User: The target is a GrlR family regulatory protein from Pantoea, possibly just one domain of it: MKDGLYVANFQSNNKGLGSGTVLVRNDAINGGDYAYYYQGRVLGAELRLRVKQYNRNALSIFGPLNDFHLILSINEHESNGYFLEGYVEEHPSFHLQVIAKKVSEIIV
The starting binder is a nanobody: QVQLQESGGGLVQAGGSLRLSCAASGSVSSIYFAGWYRQAPGKQRELVAVILNEFTLYADSVKGRFTISRDNAKNTVYLQMDSLRPEDTAVYYCNAKIVNDEYGSYWGQGTQVTVSS

Structure prediction before any mutation:
Amino acid sequence: MKDGLYVANFQSNNKGLGSGTVLVRNDAINGGDYAYYYQGRVLGAELRLRVKQYNRNALSIFGPLNDFHLILSINEHESNGYFLEGYVEEHPSFHLQVIAKKVSEIIV
Amino acid sequence: QVQLQESGGGLVQAGGSLRLSCAASGSVSSIYFAGWYRQAPGKQRELVAVILNEFTLYADSVKGRFTISRDNAKNTVYLQMDSLRPEDTAVYYCNAKIVNDEYGSYWGQGTQVTVSS
């Protein structure tokens, strides 16, 4: 994935909706939303992302899950956007899709 | 269990417009993701547009000319194609994913779009 600041919009196959902000730098991903934070790395065309709940009062797209991993395949587009799809590593029947759009360069 | 059928393709002159439809039938609870792909002769299939809930992503080659939309009451996805160019000539395929479906995604059989100069 190209370096940058992204807004990510995602939905799961069990009707969960979400939006978050992520930073991508040198294939490292760091980000969060109002319920979770995310940390991971890109390996080739795949992203493995650790997701941890920090706000137990927020509604969760992931139900009772509070510390888990996403395995996401990365599909690049020419418009500084990515379509990602995959599943929760610990619960593989839990699938999600992601549209991530670059909104700015990062400050390093 | 779920079938996708594309329609609305055909022959059109450059600068013209077409509207593609992708109707889902069978055991359809709700479409949460849909996409349009195209394949020209001798080329790899490429993504044209995707819609995830209300969010959209377009290939740069069609941005500003094509619009993806969805009618959940009809379980139908649309691609409005304006200012068509000869390089838009391809077979267009619909792809969709269904809420609470563990079988992955569904594909239509394709509809031909031909843009004459």
């Amino acid at each position: 994935m190209k370096d940058g600041l992204y807004v990510a919009n995602f939905q799961s196959n069990n009707k969960g909706l979400g939006s978050g902000t992520v930073l991508v730098r040198n294939d490292a991903i760091n980000g969060g939303d109002y319920a979770y934070y995310y940390q991971g790395r890109v390996l080739g065309a795949e992203l493995r992302l650790r997701v941890k709940q920090y706000n137990r009062n927020a509604l969760s797209i992931f139900g009772p899950l509070n510390d888990f991993h996403l395995i996401l395949s990365i599909n690049e587009h020419e418009s500084n956007g990515y379509f990602l799809e995959g599943y929760v590593e610990e619960h593989p029947s839990f699938h999600l899709q992601v549209i991530a759009k670059k909104v700015s360069e990062i400050i390093v | 269990q779920v079938q996708l059928q594309e329609s609305g393709g055909g022959l059109v002159q450059a600068g013209g417009s077409l509207r593609l439809s992708c109707a889902a039938s069978g055991s359809v609870s709700s479409i949460y993701f849909a996409g349009w792909y195209r394949q020209a002769p001798g080329k790899q299939r490429e993504l044209v547009a995707v819609i995830l809930n209300e969010f959209t992503l377009y290939a740069d080659s069609v941005k500003g000319r094509f619009t993806i939309s969805r009618d959940n009451a009809k379980n139908t996805v649309y691609l409005q194609m304006d200012s068509l160019r000869p390089e838009d000539t391809a077979v267009y395929y619909c792809n969709a994913k269904i809420v609470n479906d563990e079988y992955g995604s569904y594909w239509g059989q394709g509809t031909q779009v031909t843009v004459s100069s």
Where do the two meet?

Reply: Mainly on the target's strands, around N9 to Q11, F83, E85 and Q97 to K101, and on the loops carrying N13 and H77 to S79. The nanobody contributes all three CDRs and some framework. Numbering runs sequentially along each chain, not by an antibody scheme. All structures and outcomes here are computed rather than measured, with a model judging each interface. Each variant is compared with the reference, the best design so far.

User: What does V99N do in CDR3?

Reply: It scores level with the reference, so valine stays. Both residues rest against target K15, and asparagine adds a hydrogen bond to its backbone. That bond may only repay the cost of taking a polar group out of water.

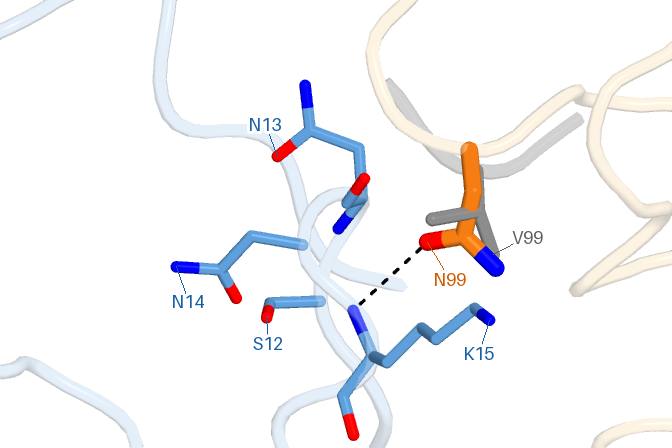
V99N near target N13 and K15, with the old side chain gray, the new one orange and target residues blue. Only one of the repeated predictions is pictured each time, with dashes for its possible hydrogen bonds; the text follows the consensus of the predictions, so the two can differ.

User: And F33R in CDR1?

Reply: This scores far below the reference. Binder F33 lies against target F83 and Q97, whereas with arginine the model cannot place the nanobody reliably. A flexible, charged side chain is probably a poor partner for the target's aromatic ring.

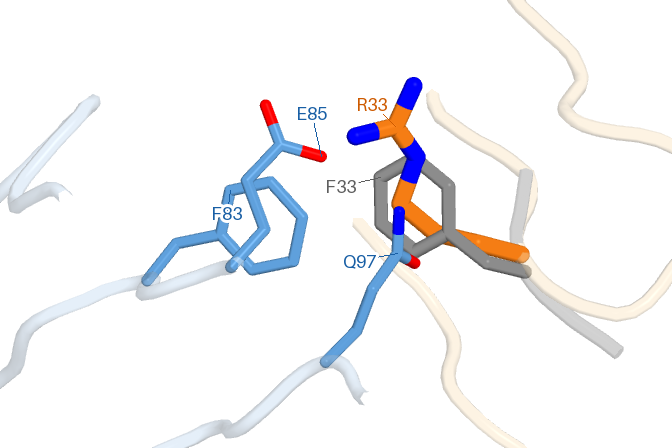
F33R with target F83, E85 and Q97.

User: What about I98T in CDR3?

Reply: The variant ties with the reference and is not kept. Binder I98 only grazes target N13, and threonine makes no lasting contact, so the position seems peripheral. A salt bridge appears elsewhere, between binder K63 and target E78, without a net gain.

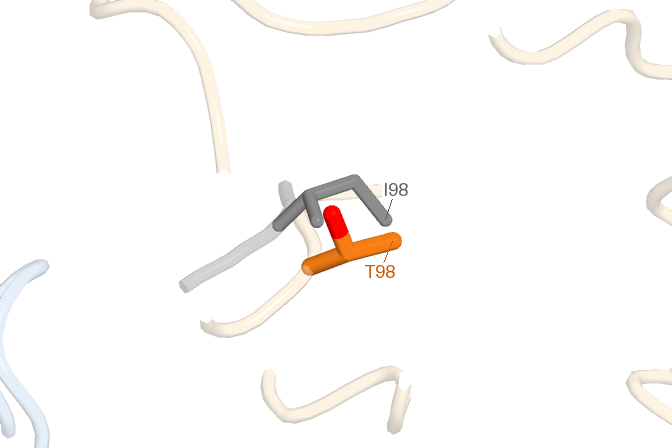
I98T, with no target residue close enough to be drawn.

User: How does K97S fare in the same loop?

Reply: It scores above the reference and takes its place. The lysine forms a salt bridge with target E85 and leans on target Q97. Serine gives up the bridge and hydrogen-bonds to that glutamine. Binder Y32 also gains a hydrogen bond to target Q97, and binder D101 a backbone hydrogen bond to target N13. A shorter side chain may let the neighboring loops settle closer.

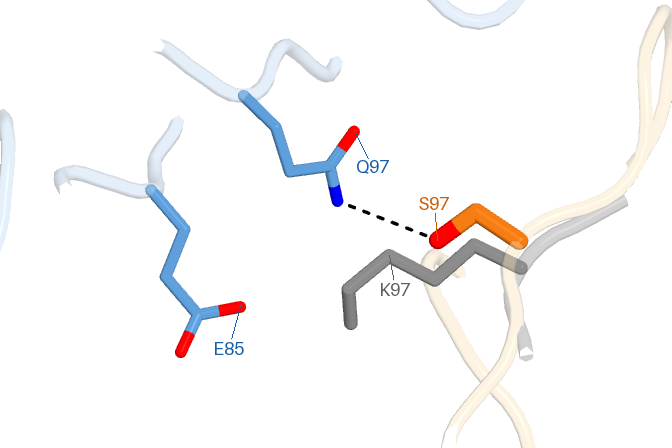
K97S with target E85 and Q97.

User: What happens with L57G in CDR2?

Reply: The result is far below the reference. The leucine touches target G81, Y82, F83 and I99, and the glycine variant has no dependable binding pose. Glycine both removes the side chain and loosens the backbone, and either could be responsible.

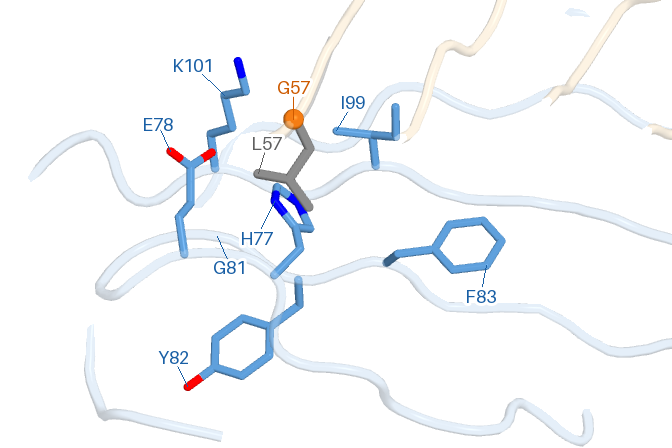
L57G with target G81, Y82, F83 and I99.

User: And Y32L in CDR1?

Reply: That lands far below the reference, with no convincing placement on the target. Binder Y32 spreads across target Q11, S12, N13 and Q97 and hydrogen-bonds to the last. Leucine has neither a flat ring nor a hydroxyl, and this polar patch probably makes use of both.

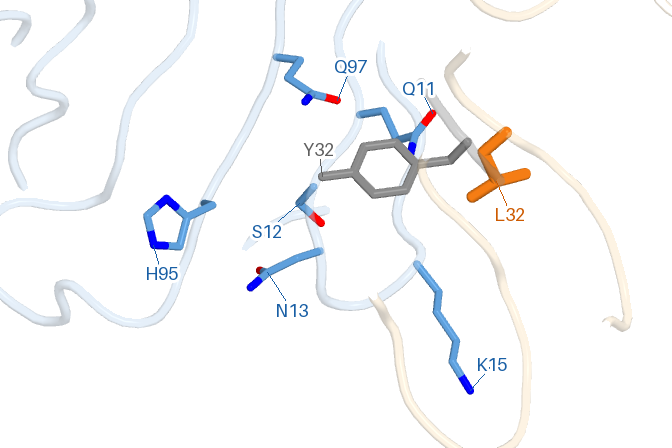
Y32L with target Q11, S12, N13 and Q97.

User: What does L52V+N53L give in CDR2?

Reply: The pair scores below the reference. Binder L52 reaches target F10, Q11, Q97, V98 and I99, and the shorter valine keeps all but V98. At binder 53, leucine retains asparagine's contact with target L17 and adds Q11. A looser fit at 52 is plausible, but the two swaps cannot be separated here.

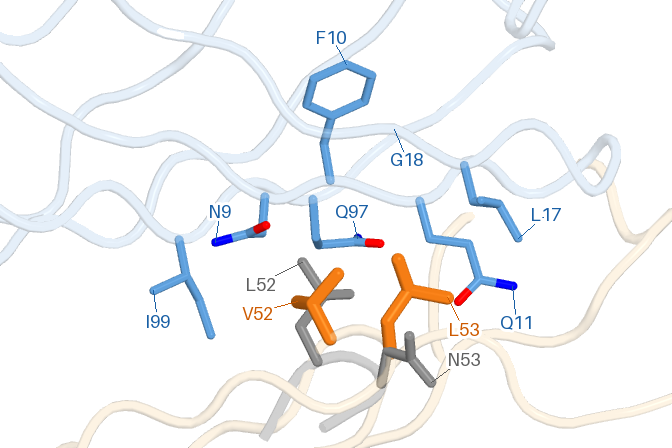
L52V+N53L with target F10, Q11, L17, Q97 and I99.

User: How about S97A+V99L in CDR3?

Reply: This scores above the reference, and both swaps carry forward. At binder 97, alanine loses serine's hydrogen bond and just brushes target Q97. At binder 99, valine's contact with target K15 gives way to leucine's with target N13. Neither swap can claim the gain alone, though the serine's hydrogen bond appears dispensable.

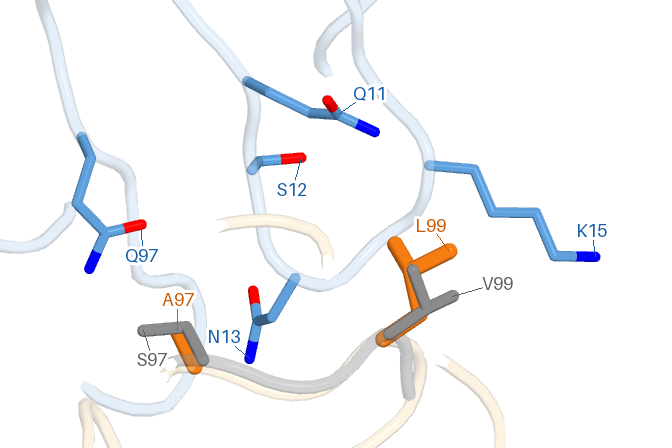
S97A+V99L with target N13, K15 and Q97.

User: What does F33D do?

Reply: It falls far below the reference. The ring that meets target F83 and Q97 is gone, and the model finds no trustworthy pose. With arginine also scoring poorly, charge of either sign looks ill-suited to this spot.

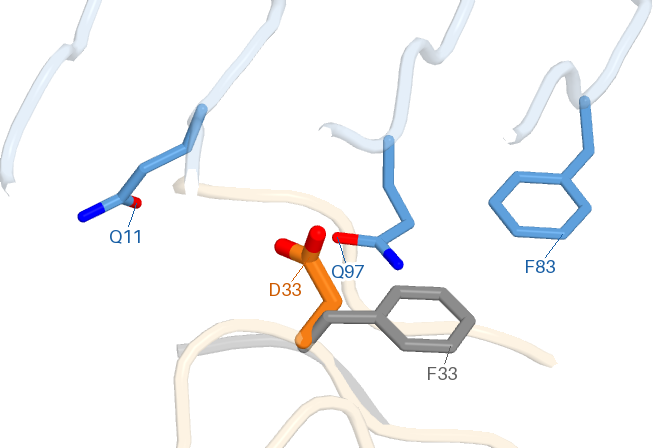
F33D laid onto the earlier design's pose, with target Q11, F83 and Q97.

User: And V50I in CDR2?

Reply: Isoleucine scores below the reference. It touches target F83 and I99 just as valine does, so the contacts do not explain the drop. The extra carbon may crowd a space that is already filled.

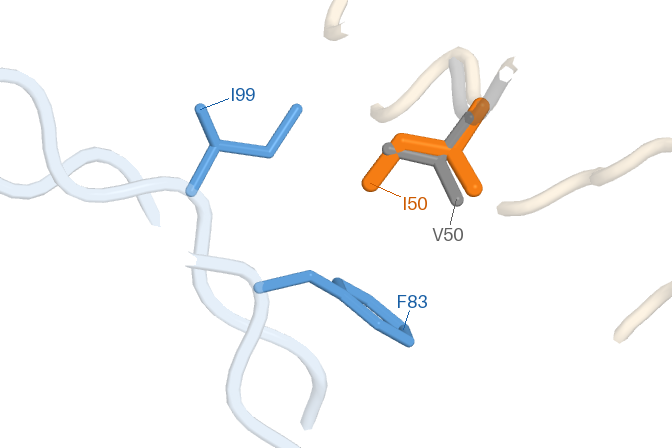
V50I with target F83 and I99.

User: What about N53A?

Reply: It comes out about even with the reference, so asparagine remains. Alanine still meets target L17, suggesting that the amide contributes little. Binder L52 also loses its contact with target V98 at no evident cost, so that lost contact alone is a weak explanation for the L52V+N53L result.

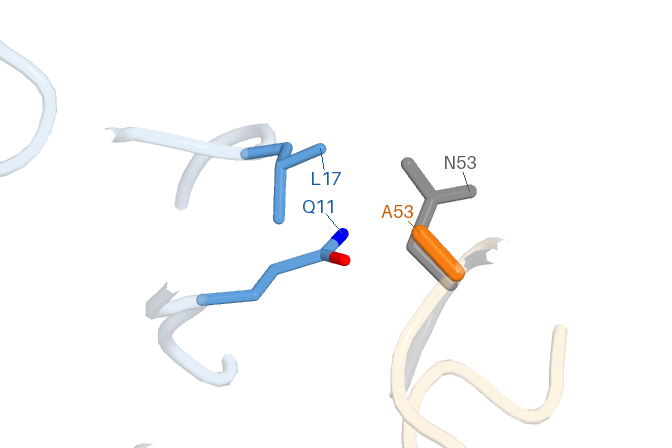
N53A with target Q11 and L17.

User: How does Y103W in CDR3 turn out?

Reply: Far below the reference. Tyrosine hardly reaches target H95, while tryptophan presses on both H95 and N13. The added contact does not account for a loss, though the larger ring might disturb how CDR3 sits against the target's N13 loop.

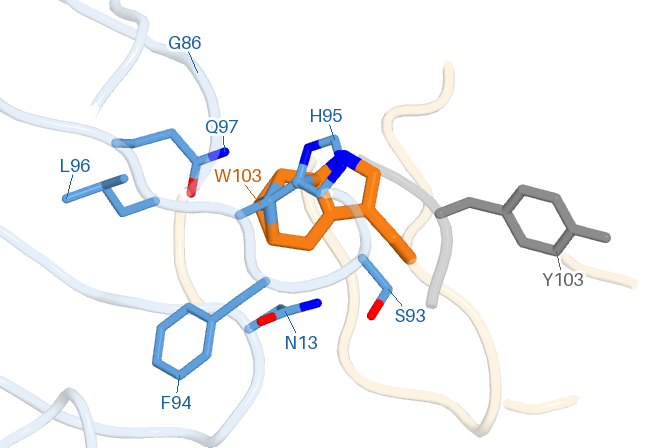
Y103W with target N13 and H95.

User: And F33L+L99N?

Reply: Together they score far below the reference, and the pose becomes uncertain. In the reference, binder F33 meets target F83 and Q97, and binder L99 meets target N13. Since asparagine at binder 99 is neutral in the starting design, losing the aromatic ring is the likelier cause, although this variant does not isolate it.

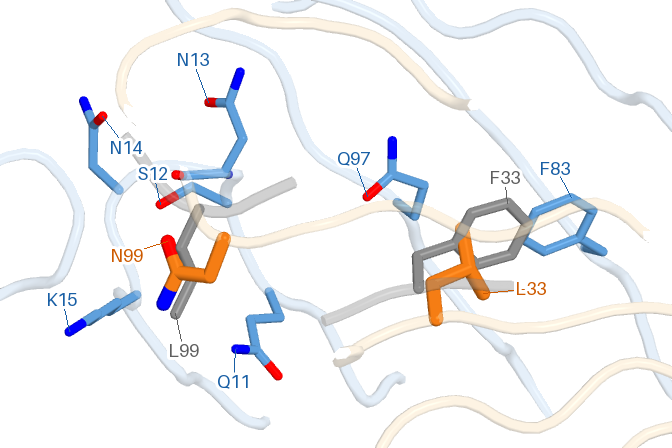
F33L+L99N with target N13, K15, F83 and Q97.

User: What comes of L52T+T56L in CDR2?

Reply: This variant ranks far below the reference and has no reliable placement. Threonine is shorter and more polar than binder L52, which covers target F10, Q11 and Q97 to I99. Binder T56 makes a backbone hydrogen bond to target K101, which a side-chain swap need not break. That points toward position 52, but either swap could contribute.

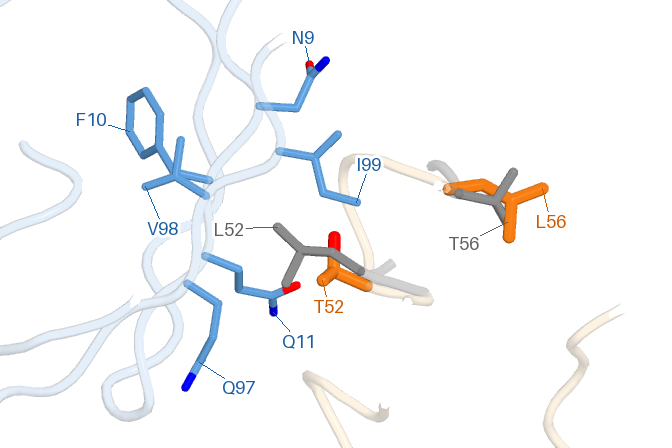
L52T+T56L laid onto the earlier design's pose, with target F10, Q11, Q97, V98 and I99.

User: What does A59P do?

Reply: It scores much the same as the reference and is left out. Binder A59, at the end of CDR2, has no consistent target contact, while proline rests on target H77. The position seems to tolerate the rigid ring without profiting from it.

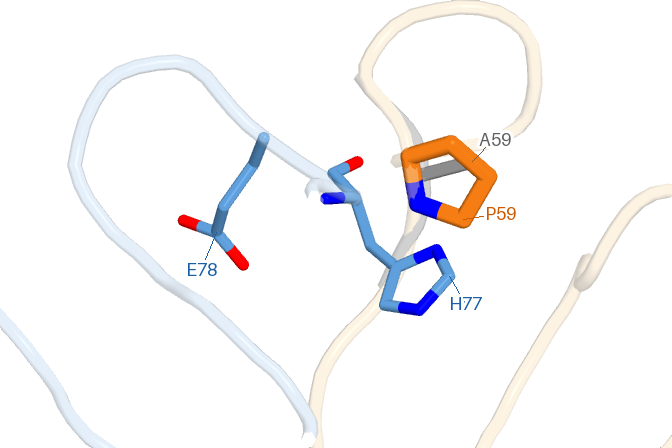
A59P with target H77 and E78.

User: And Y32H?

Reply: Histidine scores far below the reference, leaving the pose unresolved. Here binder Y32 covers target Q11 to N13 and hydrogen-bonds to both target Q97 and the backbone of N13. Histidine is aromatic and polar but shorter, so it probably cannot span the same partners.

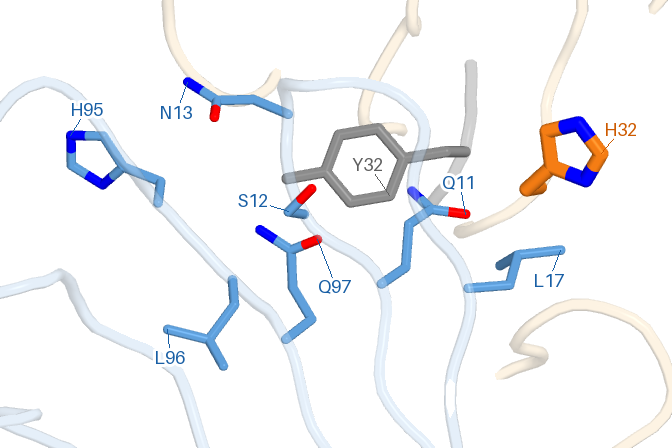
Y32H with target Q11, S12, N13 and Q97.

User: What about L52G?

Reply: The score drops far below the reference, and the model settles on no clear pose. Glycine takes away the side chain that bridges the target's F10 and Q11 strand and its Q97 to I99 strand. As a lone swap, this is more direct evidence that L52 anchors the predicted interface, though added flexibility may also matter.

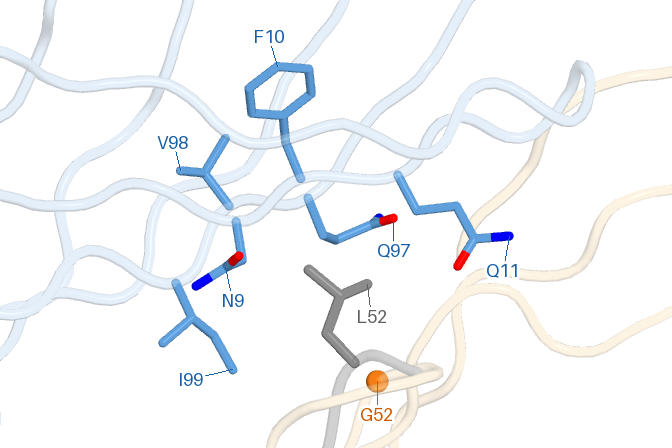
L52G laid onto the earlier design's pose, with target F10, Q11, Q97, V98 and I99.

User: How does L57S do?

Reply: It scores above the reference and becomes the new one. Leucine lies against target E78, G81, Y82, F83 and I99. Serine keeps only the packing on I99 but hydrogen-bonds to target H77, E78 and K101. Binder D60 gains a backbone-to-backbone hydrogen bond with target H77, while binder T56 loses its bond to target K101. A small hydroxyl seems to suit this polar rim better than hydrophobic bulk, and glycine could offer none of those side-chain bonds.

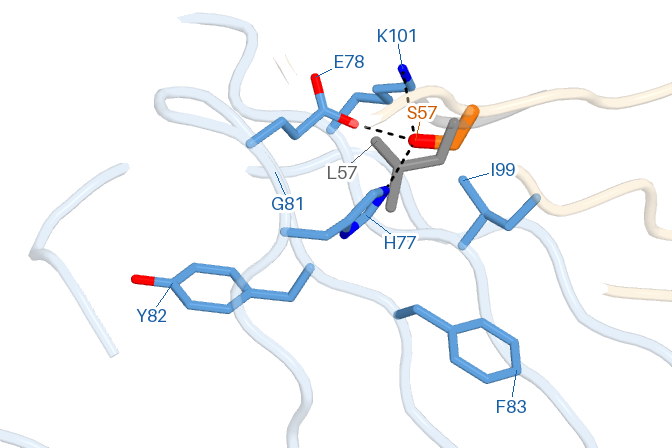
L57S with target H77, E78, I99 and K101.

User: Which design is best overall?

Reply: The one carrying L57S+K97A+V99L relative to the start. It scores far above the starting nanobody, and its interface is predicted with confidence.
Its sequence is: QVQLQESGGGLVQAGGSLRLSCAASGSVSSIYFAGWYRQAPGKQRELVAVILNEFTSYADSVKGRFTISRDNAKNTVYLQMDSLRPEDTAVYYCNAAILNDEYGSYWGQGTQVTVSS

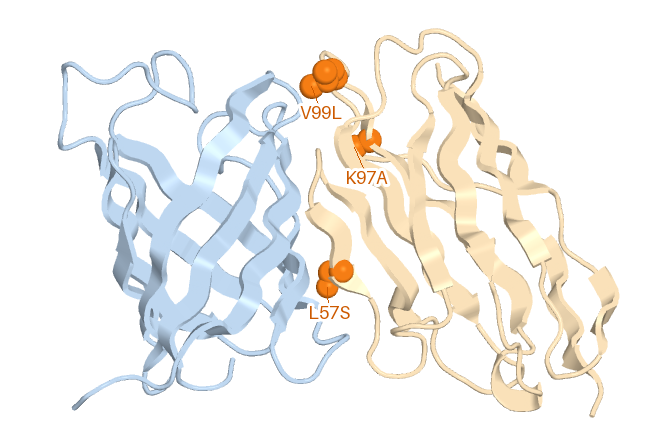
The whole final complex, with the target pale blue, the binder pale orange and the side chains that differ from the start as orange spheres.

User: So what does this target want from a binder?

Reply: The predictions favor a closely fitted core on the target's strands. That means tyrosine at binder 32 to span target Q11 to N13 and Q97, phenylalanine at binder 33 against target F83, and leucine at binder 52 across target F10, Q11 and Q97 to I99. Beside them, valine at binder 50 suits target F83 and I99 better than isoleucine does.

Around that core, they favor a small residue at binder 97, even at the price of the salt bridge to target E85, and serine at binder 57 to hydrogen-bond with target H77, E78 and K101. Leucine at binder 99, which meets target K15 in the final model, is supported only together with alanine at 97. Binder positions 53, 59 and 98 each tolerate the one swap tested alone.

The predictions argue against charge at binder 33, leucine or histidine at 32, shortening 52, glycine at 57 and tryptophan at 103. On this surface, an added contact is worth little unless the side chain also fits.